The target is a GrxA family glutaredoxin from Gammaproteobacteria: MFTVIFGRSGCPYCVRAKELAEKLKHERNDFDYNYVDIQAEGITKADLAKKAGKPVETVPQIFID

The starting design is an 82-residue minibinder: MKHYLVDFEFKSGSKKLHDDIISLAKKLSNGDMRVLFELKNSLIFAMRTKYSSSELDRIFSKLVKKTGAQGEIFIFEATVNQ

The two are predicted to dock like this:
Amino acid sequence: MFTVIFGRSGCPYCVRAKELAEKLKHERNDFDYNYVDIQAEGITKADLAKKAGKPVETVPQIFID
Amino acid sequence: MKHYLVDFEFKSGSKKLHDDIISLAKKLSNGDMRVLFELKNSLIFAMRTKYSSSELDRIFSKLVKKTGAQGEIFIFEATVNQ
Repeated sequence: MFTVIFGRSGCPYCVRAKELAEKLKHERNDFDYNYVDIQAEGITKADLAKKAGKPVETVPQIFID
Repeated sequence: MKHYLVDFEFKSGSKKLHDDIISLAKKLSNGDMRVLFELKNSLIFAMRTKYSSSELDRIFSKLVKKTGAQGEIFIFEATVNQ
């Protein structure tokens, strides 16, 4: 299972999403993830909405392959 | 339908508490849920449901409060590429 978390700095819930993913990575040998800072990468909520196929209002957003 | 990752973190968990939460999650998702991680004090699962995150938080919090357990619930929006 590969997961991508889209978040931003100064977002406490994004920190908690990353903590969740770290726990899963530590405890499962079949789980890996990448964390993407949308501000650093110039990614907008509109970009995320296109990727998700639905409206996106908030971060974090978690995409699971 | 909406997908979520749900993370329960308890101070003092139990098998009964985990079983009650899983049973409720199965009910709210019509069985479309799977446990990703489980230890005594930690339960993480994925679920697909019509309910919003605020509705899920309210429903699960009521169950936890009823049991007297101390803990936190984190609900994250997810998208599954299938």

The site spans a helical face of the target, from Tyr13 to Glu27, and a strand from Gln61 to Ile64. Its hydrophobic center includes Leu20, Leu24, Ile62 and Ile64, bordered by the charged Arg16, Lys23, Glu27 and Lys54. The binder covers this center with Leu5, Ile44 and Phe76 from its sheet, while its tail pairs with the target strand through backbone hydrogen bonds.

All structures and effects come from comparing computed interfaces, and none is measured. Each mutant is judged against its parent, the best design up to that point.

There is reason to expect that L5S weakens binding. Binder Leu5 rests against target Leu20, Ile62 and Ile64, whereas serine only grazes Leu20. The small polar side chain probably leaves a gap between the target's helix and strand.

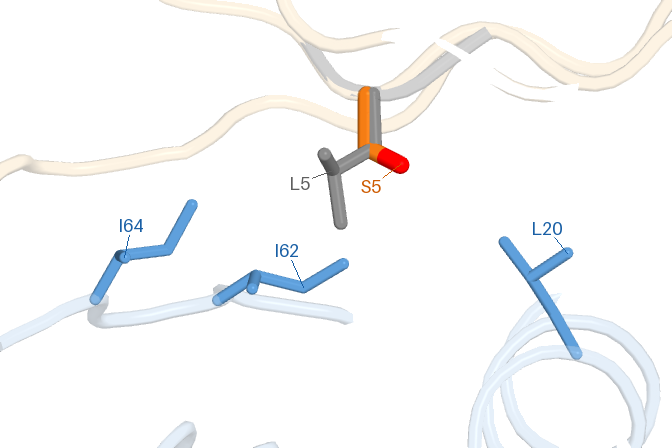
L5S is shown with the old side chain in gray, the new one in orange, and target Leu20, Ile62 and Ile64 in blue. Only one of the repeated predictions is pictured each time, with dashes for its possible hydrogen bonds; the text counts only contacts that most of the models share.

For the mutant combining E9D, F74Q, E77N and V80S, the computed verdict is little change. The binder gives up a salt bridge to target Lys23, packing on Tyr13, a hydrogen bond to Gln61 and most of the valine's contact with Ile64. Backbone pairing survives, and new contacts with target Phe63, Ile64 and Asp65 may compensate. The parent is retained.

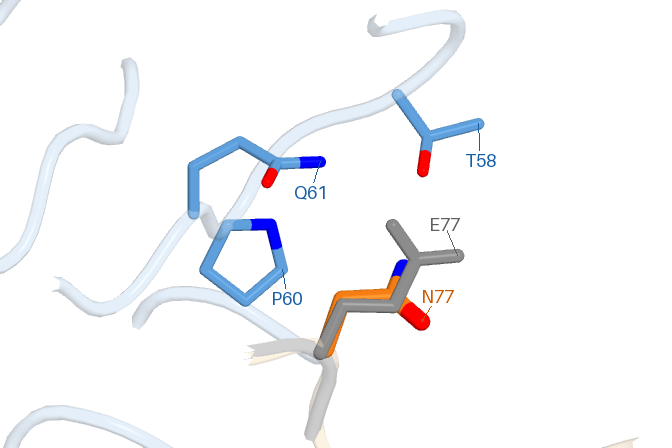
E77N is shown near target Thr58, Pro60 and Gln61.

E77I is predicted to harm binding. Binder Glu77 hydrogen-bonds to target Gln61 and pairs with the backbone of Ile62, while isoleucine makes no stable contact. Binder Asn81 takes over both partners, and binder Leu5 and Phe76 lose target Ile62. This suggests that the tail slips out of register and disturbs the central packing.

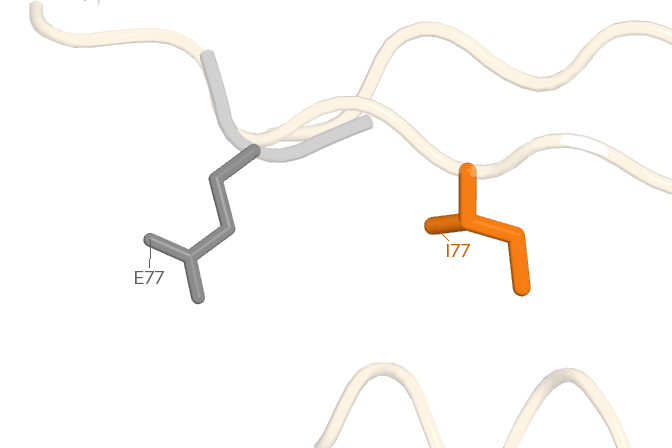
E77I is shown with the old binder laid onto the new pose.

With L5R, V35F, E72N and F76W together, the design is expected to bind far worse. No reliable placement emerges, so only the old contacts offer clues. Binder Leu5 sits among hydrophobic residues, Glu72 forms a salt bridge with target Arg16, and Phe76 fits between the target's helix and strand. A buried charge or an oversized ring could be responsible, but neither is tested alone.

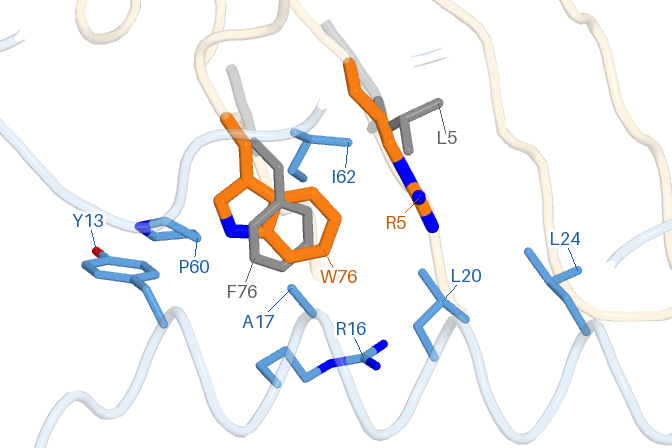
F76W and L5R are shown with target residues including Tyr13, Arg16, Leu20 and Ile62.

L36V is predicted to leave binding about the same, and the parent stays. Valine keeps the backbone hydrogen bond to target Arg28 but no longer reaches Leu24, and binder Leu5 loses target Ile62. This much packing appears dispensable here.

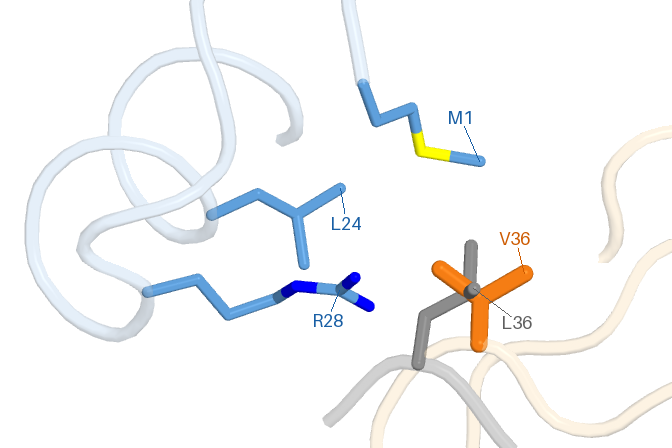
L36V is shown beside target Met1, Leu24 and Arg28.

For R34Q, the modelled result is a large gain over the parent, and the mutation is carried forward. The residue itself only trades a glancing contact with target Met1 for one with Arg28. Elsewhere, binder Ala78 settles against target Ile62 and Ile64, and binder Glu77 exchanges its hydrogen bonds to target Gln61 and Ile62 for a salt bridge to Lys54. Binder Ser42 loses its bond to target Lys23. Removing a positive charge near target Arg28 may let the binder seat differently, though the local contacts do not explain so large a gain.

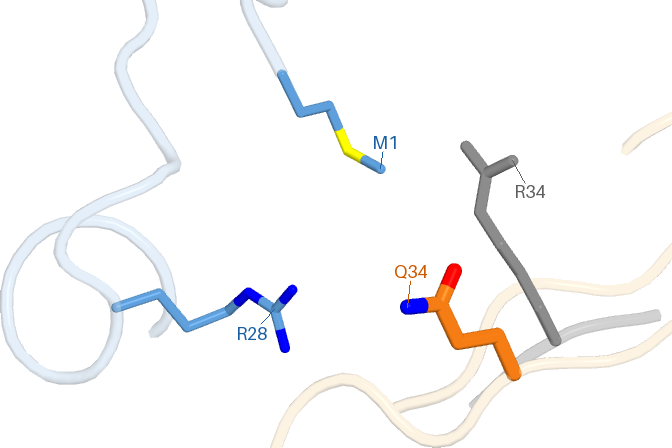
R34Q is shown with target Met1 and Arg28.

Combining E9R, F74Q, F76L and E77D can be expected to make binding much weaker, and the complex cannot be placed with confidence. In the parent, binder Glu9 and Glu77 form salt bridges to target Lys23 and Lys54, while binder Phe74 and Phe76 lie against the target helix. Reversing a charge and shrinking the central aromatic residue are plausible causes, but they cannot be separated from the other mutations.

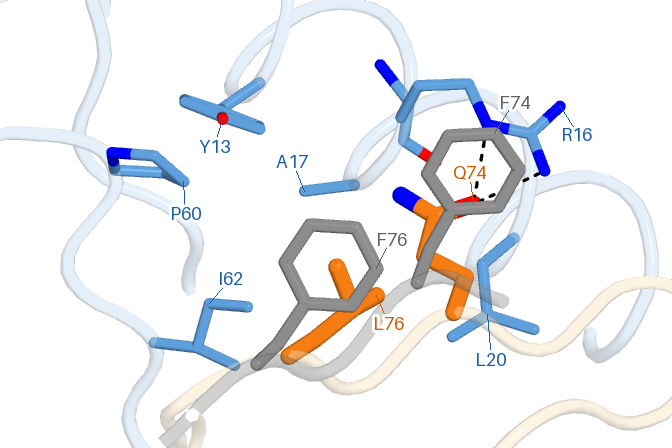
F76L and F74Q are shown with target residues including Tyr13, Arg16, Leu20 and Pro60.

The computed verdict on T79Y is detrimental. Like binder Thr79, tyrosine pairs with the backbone of target Ile62 and Ile64 and lies against Phe63. It adds packing on target Ala52 and Lys54 and a hydrogen bond to Gln61, so the contacts do not account for the loss.

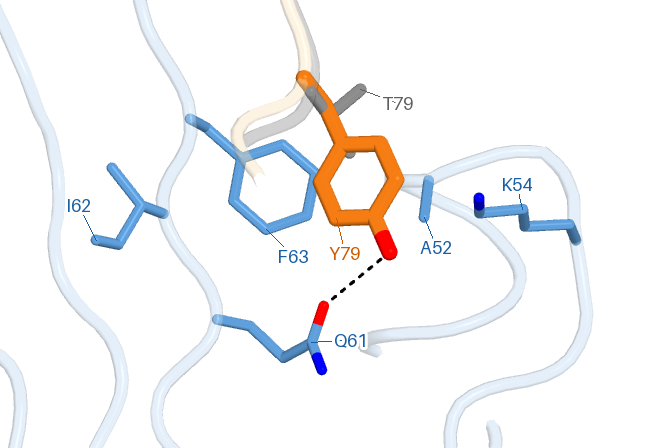
T79Y is shown among target Ala52, Lys54, Gln61, Ile62 and Phe63.

Together, Q34F, L36M, I44L and F74Y are predicted to be harmful. The new phenylalanine reaches target Met1, the methionine trades target Leu24 for Ile64, and the tyrosine hydrogen-bonds to target Arg16. However, binder Leu5, Glu77 and Ala78 lose their contacts with target Leu20, Lys54 and Ile62, respectively. Gains around the edge may come at the expense of the central fit.

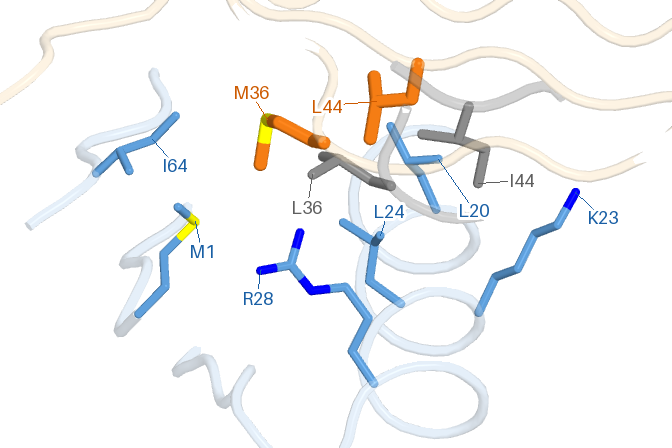
L36M and I44L are shown with target residues including Leu20, Leu24, Arg28 and Ile64.

The mutant carrying S42D, F74E, T79L and N81R is expected to bind far worse. Binder Asp42, Glu74 and Arg81 form salt bridges with target Lys23, Arg16 and Asp65, respectively, and the new leucine adds packing on target Ala52 and Lys54. The contacts leave the result unexplained, although surface ion pairs often repay little of the cost of shedding water.

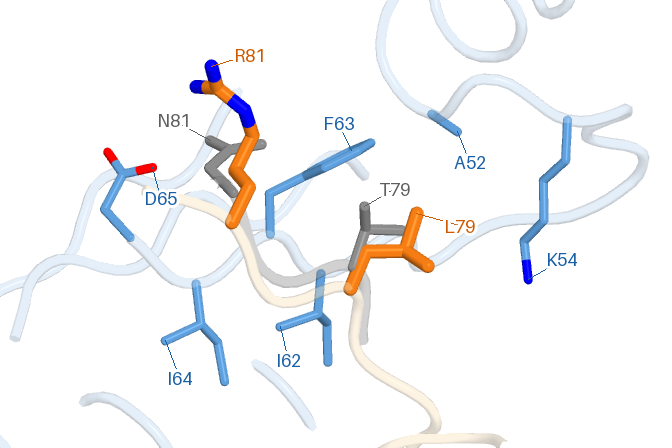
T79L and N81R are shown with target residues including Lys54, Phe63 and Asp65.

L36H is predicted to weaken binding. Histidine hydrogen-bonds to target Arg28, but the leucine's backbone bond to that residue and its packing on target Leu24 disappear, while binder Glu72 regains its salt bridge to target Arg16. Valine also gives up Leu24, at no evident cost in the earlier parent, so the polar ring or the altered hydrogen bond is the likelier problem.

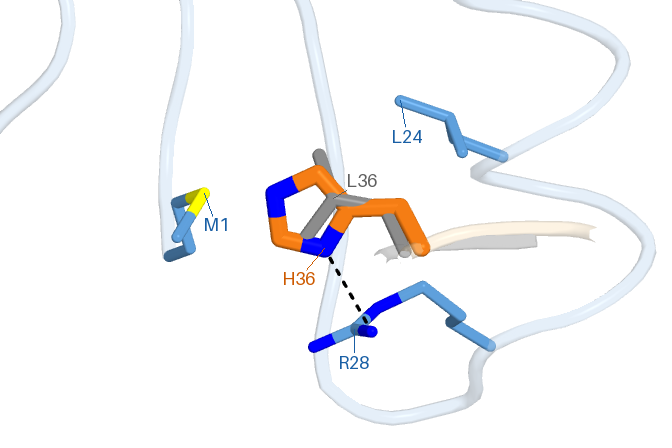
L36H is shown beside target Met1, Leu24 and Arg28.

For T79N, the modelled result is a loss relative to the parent. Asparagine preserves the strand pairing and adds hydrogen bonds to target Lys54, Gln61 and the backbone of Ile62. Binder Phe37 gains target Leu24, but binder Ala78 comes away from target Ile62, which may offset the new bonds.

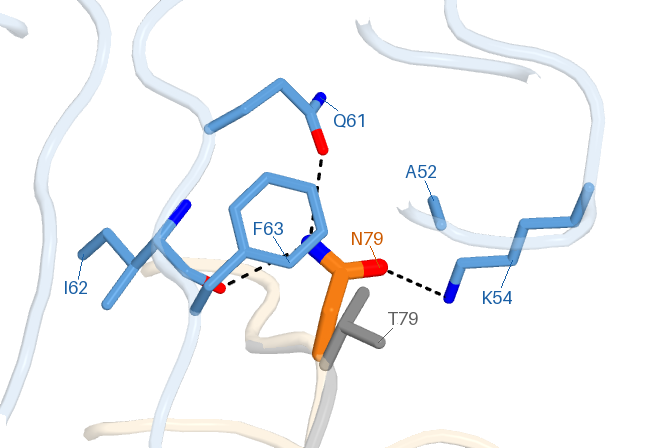
T79N is shown among target Ala52, Lys54, Gln61, Ile62 and Phe63.

There are grounds to expect weaker binding from E9W. Binder Glu9 forms a salt bridge with target Lys23, and tryptophan finds no lasting partner. The earlier mutant containing E9D loses this bridge too yet holds level, so the bulky, uncharged ring may be part of the cost.

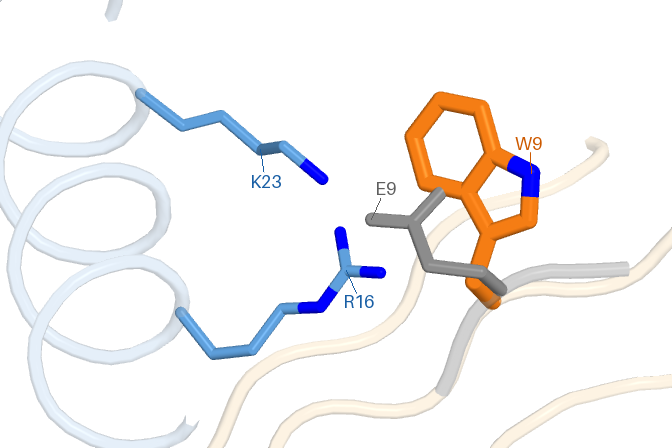
E9W is shown near target Arg16 and Lys23.

The computed verdict on N81Y is inconsequential, and the parent is kept. Tyrosine drops the hydrogen bond to target Asp65, lies against Lys51 and Phe63, and bonds to the Lys51 backbone. Pairing with target Ile64 persists and may matter more than the side chain.

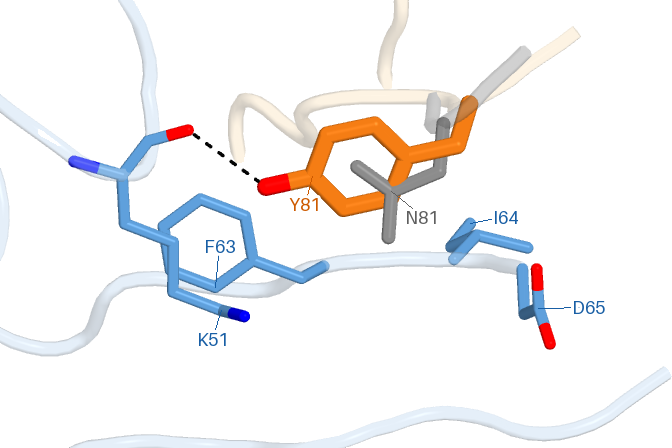
N81Y is shown with target Lys51, Phe63, Ile64 and Asp65.

F37Q is predicted to benefit binding, and this mutant becomes the parent. Both side chains lie against target Glu27, and binder Asp7 gains a salt bridge to target Lys23. With the phenylalanine touching only a charged residue in this pose, a polar amide may be the better match.

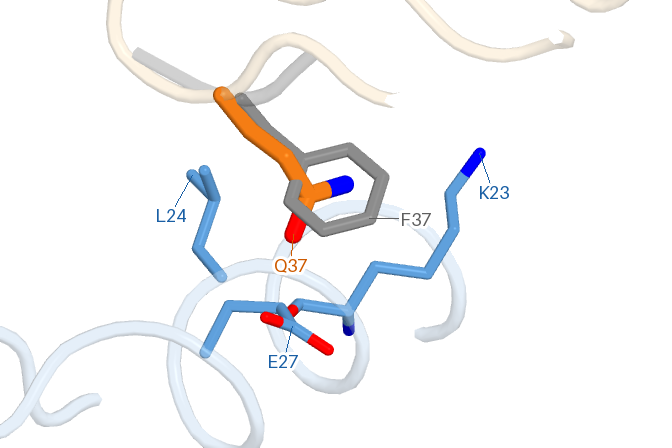
F37Q is shown beside target Lys23, Leu24 and Glu27.

With Q37L, A46L, S53E and T79N, the design is expected to bind better, and all four are carried forward. Binder Leu37 reaches target Lys23 and Leu24 as well as Glu27. Binder Leu46 meets target Ile64 where alanine has no stable contact, and binder Glu53 only brushes target Tyr13. The asparagine again bonds to target Lys54, Gln61 and Ile62, and binder Ala78 again loses Ile62. Because T79N alone is unfavorable in an earlier parent, the added hydrophobic packing is a plausible source of the gain, but no single mutation can be credited.

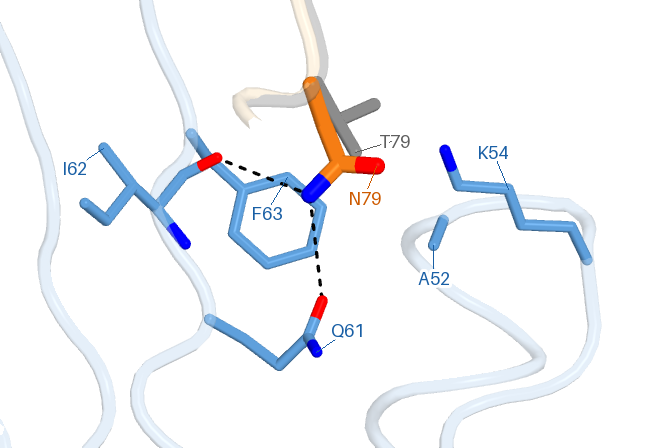
T79N is shown with target Ala52, Lys54, Gln61, Ile62 and Phe63.

M47I is predicted to leave binding essentially unchanged and is not adopted. Neither side chain makes a steady contact with the target. Side chains alternate faces along a strand, so this one probably points away from the face that binder Leu46 presents.

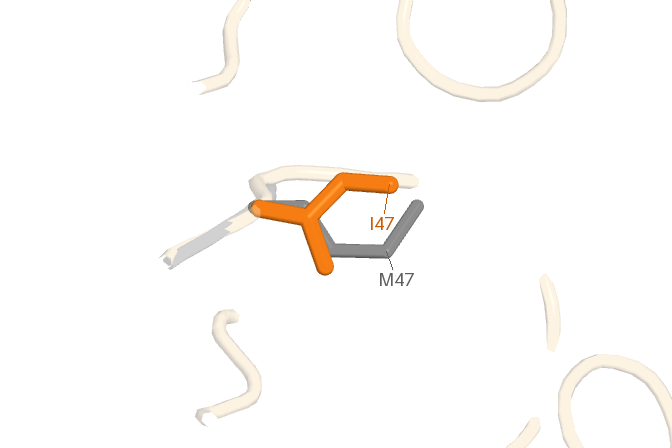
M47I is shown with no target residue close enough to draw.

For L36A, L37K, I44V and N81L together, the modelled result is a large loss relative to the parent. Binder Ala36 no longer reaches target Met1 or Leu24, and binder Lys37 and Ser42 both lose target Lys23. The valine retains target Leu20 and Leu24, and the new leucine adds Phe63. Thinner hydrophobic cover and a positive charge near target Lys23 may both contribute.

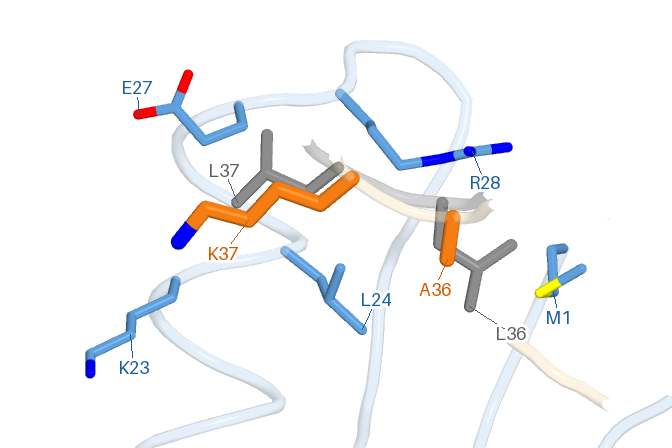
L37K and L36A are shown with target Met1, Lys23, Leu24, Glu27 and Arg28.

The best design overall carries R34Q, F37L, A46L, S53E and T79N, has a confidently modelled interface, and is predicted to bind far better than the start: MKHYLVDFEFKSGSKKLHDDIISLAKKLSNGDMQVLLELKNSLIFLMRTKYSESELDRIFSKLVKKTGAQGEIFIFEANVNQ

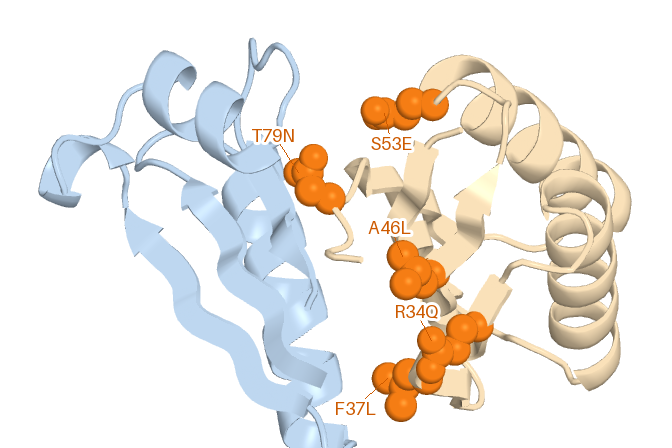
The final complex is shown with the target in pale blue, the binder in pale orange, and side chains that differ from the start as orange spheres.

The predictions favor a binder that covers target Leu20, Leu24, Ile62 and Ile64 with hydrophobic side chains while pairing with the target strand through the backbone of positions 79 and 81. Binder Leu5, Leu36, Leu37, Ile44, Leu46 and Phe76 supply that cover. The evidence is most direct for Leu5, since Ile44, Leu46 and Phe76 are tested only in combinations.

At the binder's rim, the predictions favor glutamine over arginine at 34, and glutamates at 9 and 77 facing target Lys23 and Lys54. Binder position 36 tolerates valine, 37 also suits glutamine, and 81 accepts tyrosine. Position 79 suits threonine, with asparagine favored only alongside other mutations. The changes to avoid are a small polar residue at 5, tryptophan at 9, histidine at 36, isoleucine at 77, tyrosine at 79, and combinations that add edge contacts while loosening the hydrophobic center.